# A nanobody against the helical face of a trigger factor C-terminal domain-containing protein

The surface this nanobody covers is almost entirely helical, with patches of leucine, methionine and aromatic side chains set among aspartates and glutamates. It belongs to a trigger factor C-terminal domain-containing protein from Candidatus Saccharibacteria, and the sequence may be just one domain. All structures and binding outcomes here are predicted by computation, not measured.

Target sequence: MEDAGNSFAASDKAMLEHFVDQLIDEKGINKTDRLRAELMEKVSDTVMTEILMNLPDYLLDKINAAYDENTASEELIEGIVRESGIDTETITKNALINFRESFLA

Starting nanobody: EVQLVESGGGVVQPGGSLRLSCAASGFTAPPPFLYWYRQAAGIERELIARILGRGNTTYVDSVKGRFTISRDNSENTMYLQMNSLRAEDTGLYYCAAAGVGLISGERRTYWGQGTLVTVSS

In silico complex, binder last:
């Protein structure tokens, strides 16, 4: 069984990088380091926002409190998301589909 | 680009009411954390109300029972209904919105420029 050290954020990073590169190729625009970085940030923020908006508010409150207390970490946030039992894989997939449609329109 | 614009501030007598609005644009999805802050002259900006993605609200004691925060995700707008206003409520009112970056792990907060509320006879 994989331990808590396997972060979904690390796996998501590689997948998001591939997704962003594919978007730029499909749009037919110049692939620059600046554009890739900007799209990575927007896609990353969109995916996390969709995940957070699927949480019950008491778990959102825990995340917000951790930032207020300066105790937030990737491990803490991942644990809270796992506690919720939401289907992050499906939420992420749908967020990426919607992002792609908006970007290519 | 993300932009927050407050409106609804003005001059009102003690005991009166005002409704503030915060219109948000440039977000790809409704933010999970929305806030109202206020800043009186010579005092540090203070959080007064918070609303979470599913509508759960929190208030500081000084405004409980008098102020109501709400959000309309379909219009990407947040409101602050302020009743039974007091001179101590005078100040600049800011809306703020926050999300978390998946890769960075950082909470990013966006601020409006504020709307002035003056409570005086």
């Amino acid at each position: 069984m994989e331990d808590a050290g396997n972060s979904f954020a690390a796996s998501d990073k590689a997948m998001l990088e591939h997704f962003v590169d594919q978007l730029i190729d499909e749009k037919g625009i110049n692939k620059t380091d600046r554009l890739r970085a900007e799209l990575m940030e927007k896609v990353s923020d969109t995916v996390m926002t969709e995940i957070l908006m699927n949480l019950p508010d008491y778990l959102l409150d825990k995340i917000n409190a951790a930032y207020d207390e300066n105790t937030a970490s990737e491990e803490l946030i991942e644990g809270i998301v796992r506690e919720s039992g939401i289907d992050t894989e499906t939420i992420t997939k749908n967020a990426l589909i919607n992002f792609r449609e908006s970007f290519l329109a | 680009e993300v932009q927050l614009v407050e409106s609804g501030g003005g001059v009102v007598q003690p005991g009166g009411s005002l409704r503030l609005s915060c219109a948000a644009s440039g977000f790809t999805a409704p933010p999970p954390f929305l806030y109202w802050y206020r800043q009186a002259a010579g005092i540090e900006r203070e959080l007064i109300a918070r609303i979470l993605g599913r509508g759960n609200t929190t208030y500081v004691d000084s405004v409980k029972g008098r102020f109501t925060i709400s959000r309309d995700n379909s219009e990407n707008t947040m409101y602050l209904q302020m009743n039974s206003l007091r001179a101590e409520d005078t100040g600049l009112y800011y809306c703020a919105a926050a999300g978390v970056g998946l890769i960075s792990g950082e909470r990013r907060t966006y601020w409006g420029q504020g709307t002035l509320v003056t409570v005086s006879s």

Numbering runs sequentially along each chain and follows no antibody scheme. The binder's CDR1 loop lies across target Thr46 to Asn64, and CDR2 faces target Asp57, Asp61 and Asp68. CDR3 reaches from target Phe8 across Ser44 and Met48 to Tyr67. Each variant is made from the running best and compared with it, beginning with the starting nanobody.

## 1. Threonine in place of Leu52

The binder's Leu52, in CDR2, rests against target Asp57, Leu60 and Asp61. Threonine here is predicted to weaken binding. It reaches only Leu60, and binder Thr28 and Arg54 each lose a hydrogen bond, so the shorter side chain probably supports the interface less well.

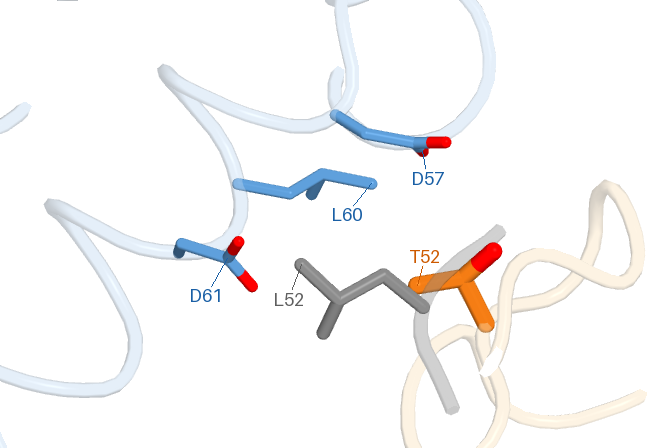
Threonine (new, orange) in place of Leu52 (old, gray), with target Asp57, Leu60 and Asp61 (blue). The close-ups each come from a single predicted structure, whose polar contacts are dashed; the description keeps to bonds found in a majority of the models.

## 2. Glutamine in place of Phe33

Phe33 in CDR1 lies against target Leu60 and Asn64. With glutamine, the modelled interaction gets much weaker. No reliable binding pose emerges, which suggests that a flexible amide cannot stand in for the ring's broad nonpolar face.

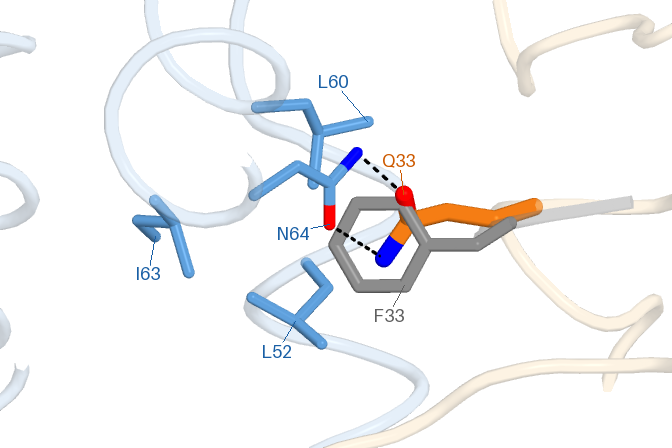
Glutamine in place of Phe33, with target Leu52, Leu60, Ile63 and Asn64.

## 3. Methionine in place of Phe33

Methionine offers a nonpolar chain where the same ring meets target Leu60 and Asn64. This replacement is predicted to weaken binding greatly. The nanobody's placement is again uncertain, so the site seems to need the ring's shape or size as well as its hydrophobicity.

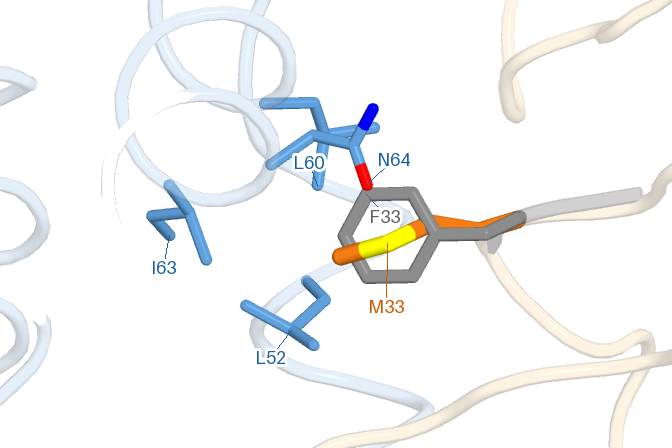
Methionine in place of Phe33, with target Leu52, Leu60, Ile63 and Asn64.

## 4. Tyrosine in place of Gly101

Gly101 in CDR3 only grazes target Ser44, Asp45 and Met48. Tyrosine makes the modelled interaction weaker. Its ring meets Asp45, but binder Leu102 loses target Asp12 and Val47, and binder Ile103 loses target Lys13. The added bulk may unseat these neighbours.

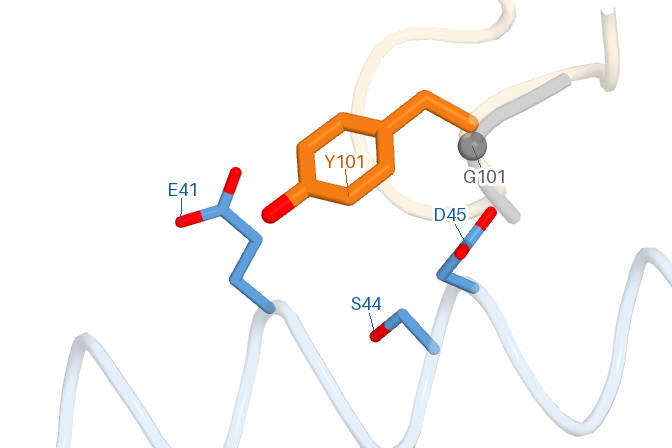
Tyrosine in place of Gly101, with target Glu41, Ser44 and Asp45.

## 5. Arginine in place of Leu52, tyrosine in place of Leu102

Binder Leu52 touches target Asp57, Leu60 and Asp61, while Leu102 in CDR3 sits among target Phe8, Asp12, Ser44, Val47 and Met48. Together, the replacements are predicted to weaken binding sharply. There is no dependable pose to inspect. Tyrosine may crowd the pocket, but neither replacement can be blamed individually.

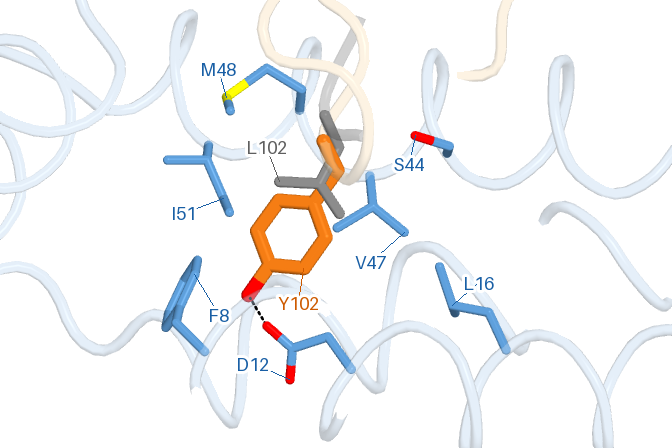
Tyrosine in place of Leu102, with target Phe8, Asp12, Ser44, Val47 and Met48.

## 6. Glutamate in place of Phe33, tryptophan in place of Arg54

Binder Phe33 covers target Leu60 and Asn64, and Arg54 in CDR2 hydrogen-bonds to target Asn54, Leu55 and Asp57. The modelled interaction becomes far weaker with this pair, and its geometry is uncertain. Losing the ring could be enough, given the earlier Phe33 variants, so tryptophan's own effect is unknown.

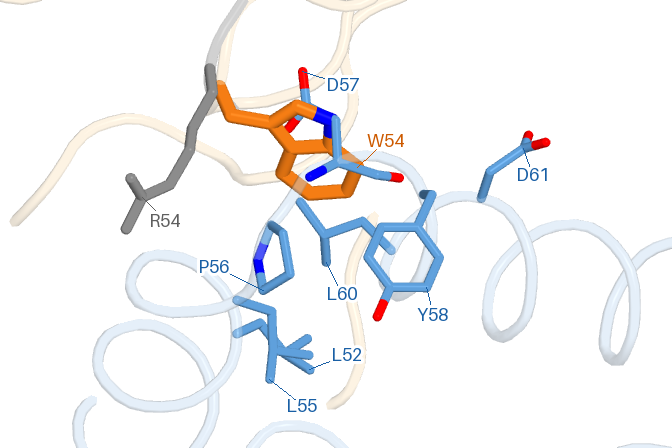
Tryptophan in place of Arg54, laid onto the earlier design's pose, with target Leu55, Pro56, Asp57 and Tyr58.

## 7. Glycine in place of Asn56, leucine in place of Gly105

Asn56 in CDR2 leans on target Asp57 and bonds to it through the binder backbone. The backbone of Gly105 in CDR3 hydrogen-bonds to target Tyr67. The pair is predicted to strengthen binding, and this variant becomes the running best.

Both bonds survive, Leu105 reaches target Glu74, and binder Leu102 gains a backbone-to-backbone hydrogen bond with target Ser44. Added packing or an easier turn at glycine could be responsible, but this variant cannot separate them.

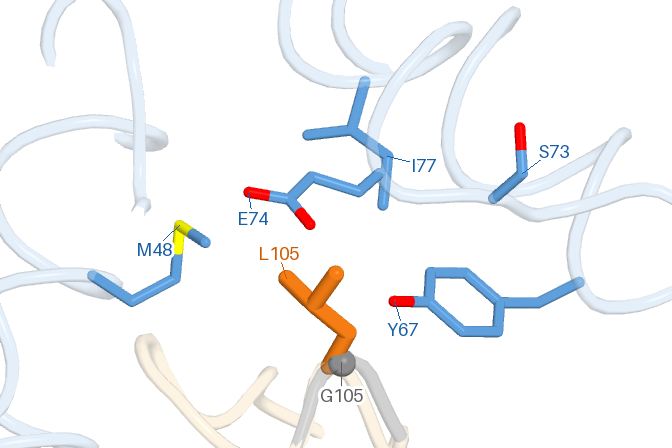
Leucine in place of Gly105, with target Tyr67, Glu74 and Ile77.

## 8. Alanine in place of Thr28

Thr28 in CDR1 touches and hydrogen-bonds to target Thr46. Alanine leaves predicted binding about the same, and threonine stays. The contact persists without the bond, which is probably worth little because water can satisfy the same groups.

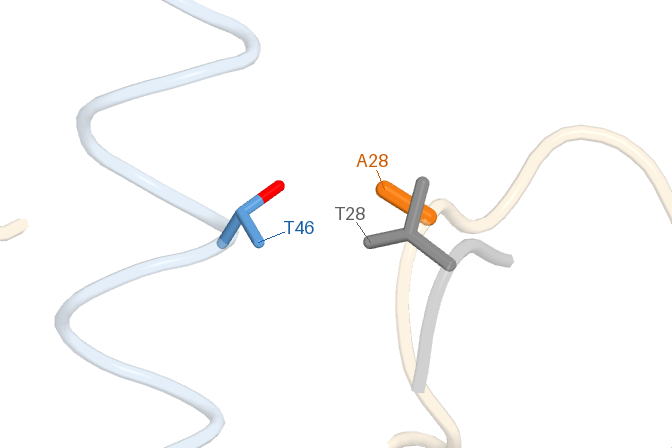
Alanine in place of Thr28, with target Thr46.

## 9. Lysine in place of Thr58

Thr58 in CDR2 makes no consistent contact with the target. With lysine, the modelled interaction gets stronger, and the replacement is carried forward. The longer, positive side chain forms a salt bridge with target Asp61, the likely source of the gain on this acidic stretch.

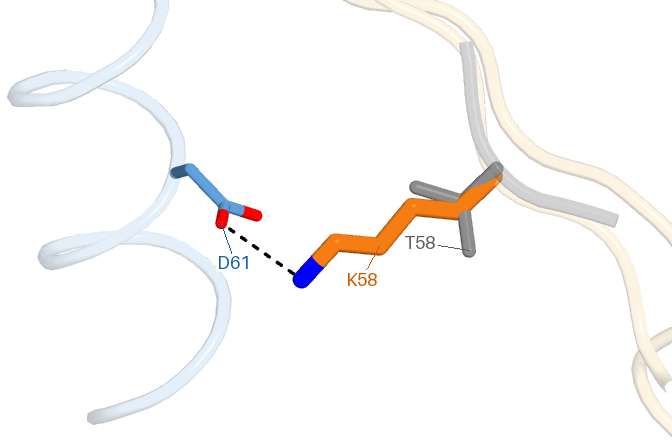
Lysine in place of Thr58, with target Asp61.

## 10. Isoleucine in place of Gly99

Gly99 in CDR3 has no lasting partner on the target. Isoleucine is predicted to strengthen binding and joins the running best. It settles against target Asp45, while binder Ala29 gains contact with target Glu50. Filling unused space plausibly helps, and the branched side chain may also steady the loop.

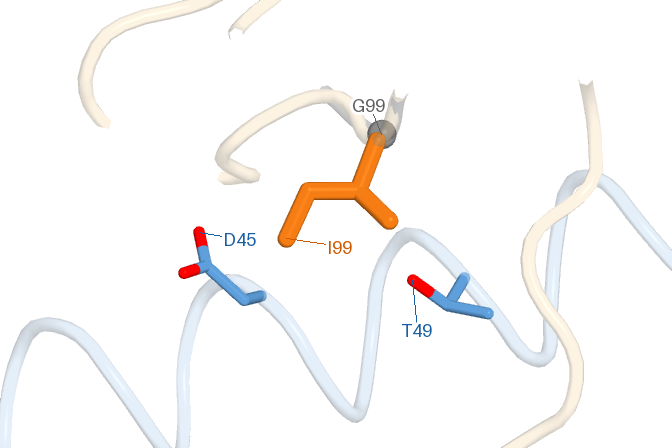
Isoleucine in place of Gly99, with target Asp45 and Thr49.

## 11. Arginine in place of Glu106

Glu106 in CDR3 just brushes target Tyr67. Reversing its charge leaves the modelled interaction essentially unchanged, so glutamate remains. Arginine makes the same glancing contact and finds no salt bridge, suggesting that positive charge needs a partner within reach.

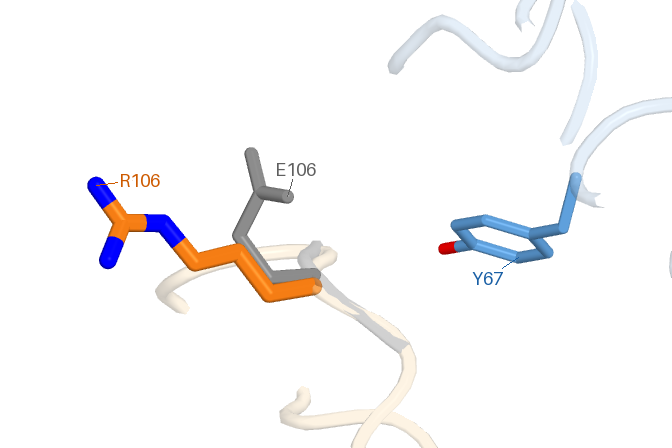
Arginine in place of Glu106, with target Tyr67.

## 12. Threonine in place of Leu102

Binder Leu102 occupies the pocket formed by target Phe8, Asp12, Ser44, Val47 and Met48. Predicted binding weakens with threonine. Its hydroxyl bonds to Ser44, but the contacts with Phe8 and Asp12 and the backbone-to-backbone bond disappear, and binder Ile103 loses some packing. A small polar residue apparently underfills the pocket.

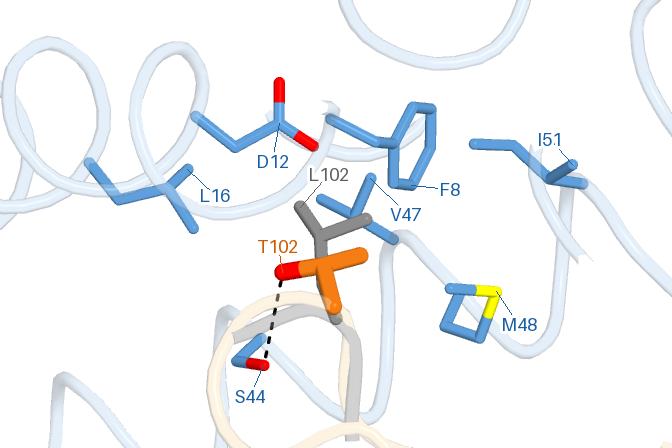
Threonine in place of Leu102, with target Phe8, Asp12, Ser44, Val47 and Met48.

## 13. Glycine in place of Leu105

Binder Leu105 touches target Glu74, and its backbone bonds to target Tyr67. Restoring glycine makes little difference to predicted binding, and leucine is retained. The bond holds while the Glu74 contact goes, so that packing seems dispensable in the running best.

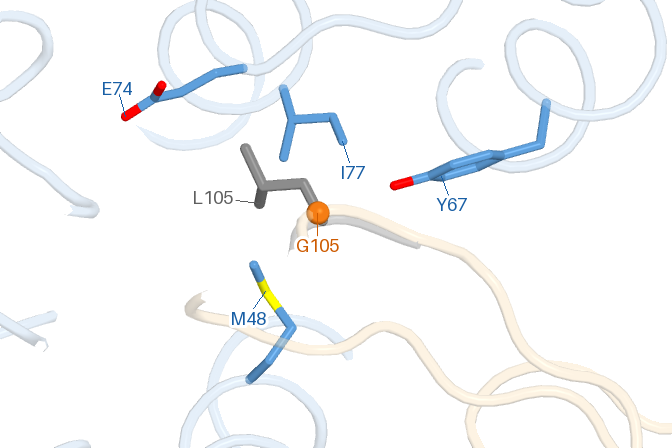
Glycine in place of Leu105, with target Tyr67, Glu74 and Ile77.

## 14. Isoleucine in place of Leu102

This replacement shifts the branch point of the side chain lodged among target Phe8, Asp12, Ser44, Val47 and Met48. The modelled interaction is about as strong as before, and leucine stays. Isoleucine gives up Asp12 and Val47 but keeps Phe8, Met48 and both bonds to Ser44, which appears sufficient.

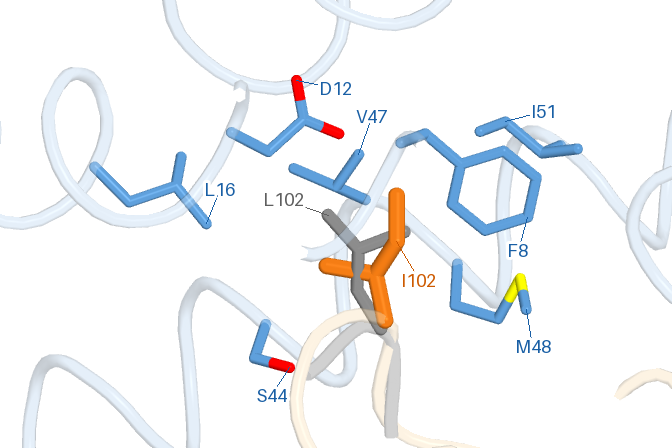
Isoleucine in place of Leu102, with target Phe8, Ser44, Val47 and Met48.

## 15. Aspartate in place of Gly55, asparagine in place of Gly56

Both CDR2 glycines hydrogen-bond through their backbones to target Asp57. Predicted binding holds roughly level with the two replacements, and neither is kept. Asp55 brings a like charge near Asp57, while Asn56 bonds to that residue's backbone and to target Asp61. CDR1 loses some contacts, so gains and losses may cancel.

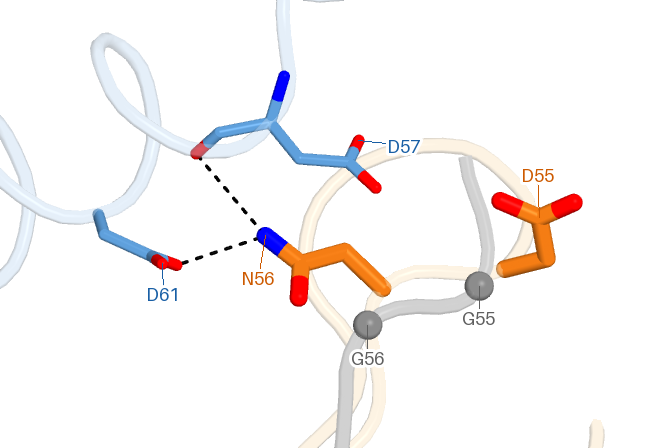
Aspartate in place of Gly55 and asparagine in place of Gly56, with target Asp57 and Asp61.

## 16. Phenylalanine in place of Gly101

Binder Gly101 skims target Ser44, Asp45 and Met48. Phenylalanine is predicted to weaken binding. The ring meets target Glu41 and Asp45, but binder Leu102 loses its backbone-to-backbone bond, and binder Ile103 and Ala29 lose target Leu16 and Glu50 respectively. As with tyrosine, bulk here seems to disturb the neighbouring residues.

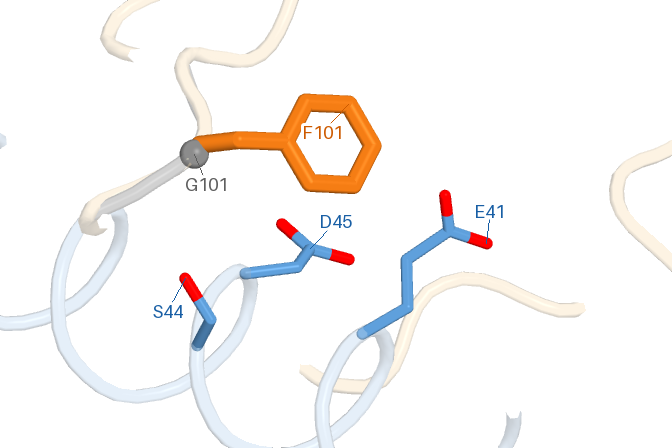
Phenylalanine in place of Gly101, with target Glu41, Ser44 and Asp45.

## 17. Aspartate in place of Gly55

Binder Gly55, whose backbone bonds to target Asp57, is now replaced alone. The modelled interaction is neither clearly stronger nor weaker, and glycine stays. Aspartate sits near the negative Asp57 without that bond, and packing shifts elsewhere. The contacts do not clearly explain why this costs so little.

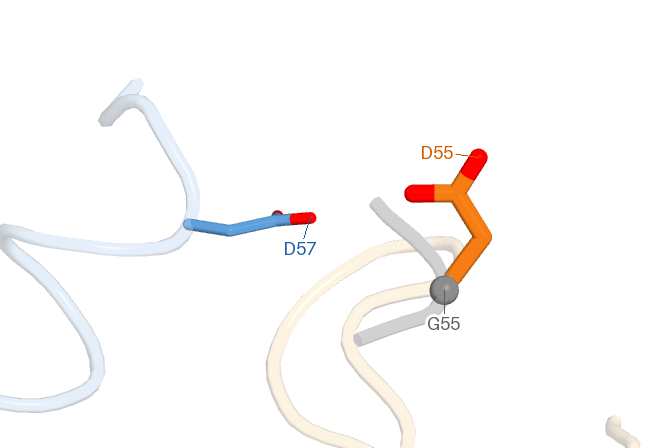
Aspartate in place of Gly55, with target Asp57.

## The best design

Variant 10 is the best overall, with predicted binding far stronger than that of the starting nanobody. It carries glycine in place of Asn56, lysine in place of Thr58, isoleucine in place of Gly99 and leucine in place of Gly105.

Final sequence: EVQLVESGGGVVQPGGSLRLSCAASGFTAPPPFLYWYRQAAGIERELIARILGRGGTKYVDSVKGRFTISRDNSENTMYLQMNSLRAEDTGLYYCAAAIVGLISLERRTYWGQGTLVTVSS

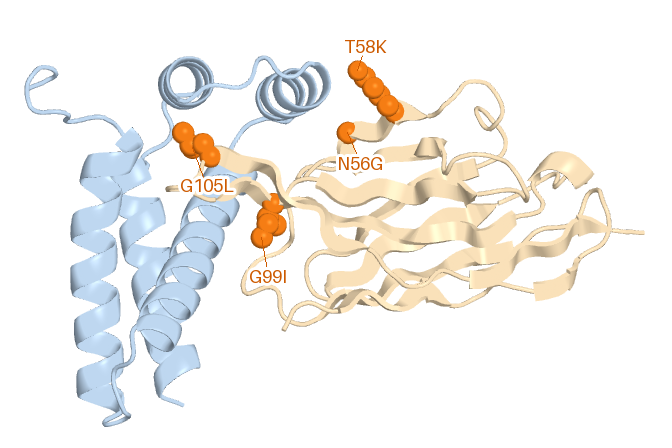
The whole final complex, with the target pale blue, the binder pale orange and side chains that differ from the start as orange spheres.

## What this target wants from a binder

The predictions favor well-fitted nonpolar side chains at two sites. Around target Leu60, they prefer phenylalanine at binder position 33 and leucine at 52. In the pocket by target Phe8 and Met48, they accept leucine or isoleucine at binder position 102, with its backbone bonded to target Ser44.

Beside these sites, they favor lysine at binder position 58, paired with target Asp61, and isoleucine at binder position 99, against target Asp45. Binder Arg50, Arg107 and Arg108 also form modelled salt bridges, though no variant tests them. Binder Gly56 and Leu105 are favored together, but neither is shown to be necessary.

The replacements to avoid, by these predictions, are glutamine or methionine at binder position 33, threonine at 52 or 102, and aromatic rings in place of Gly101, whose new contacts appear to cost their neighbours more valuable ones. Binder positions 28, 55 and 106 tolerate the replacements tried, with no predicted gain.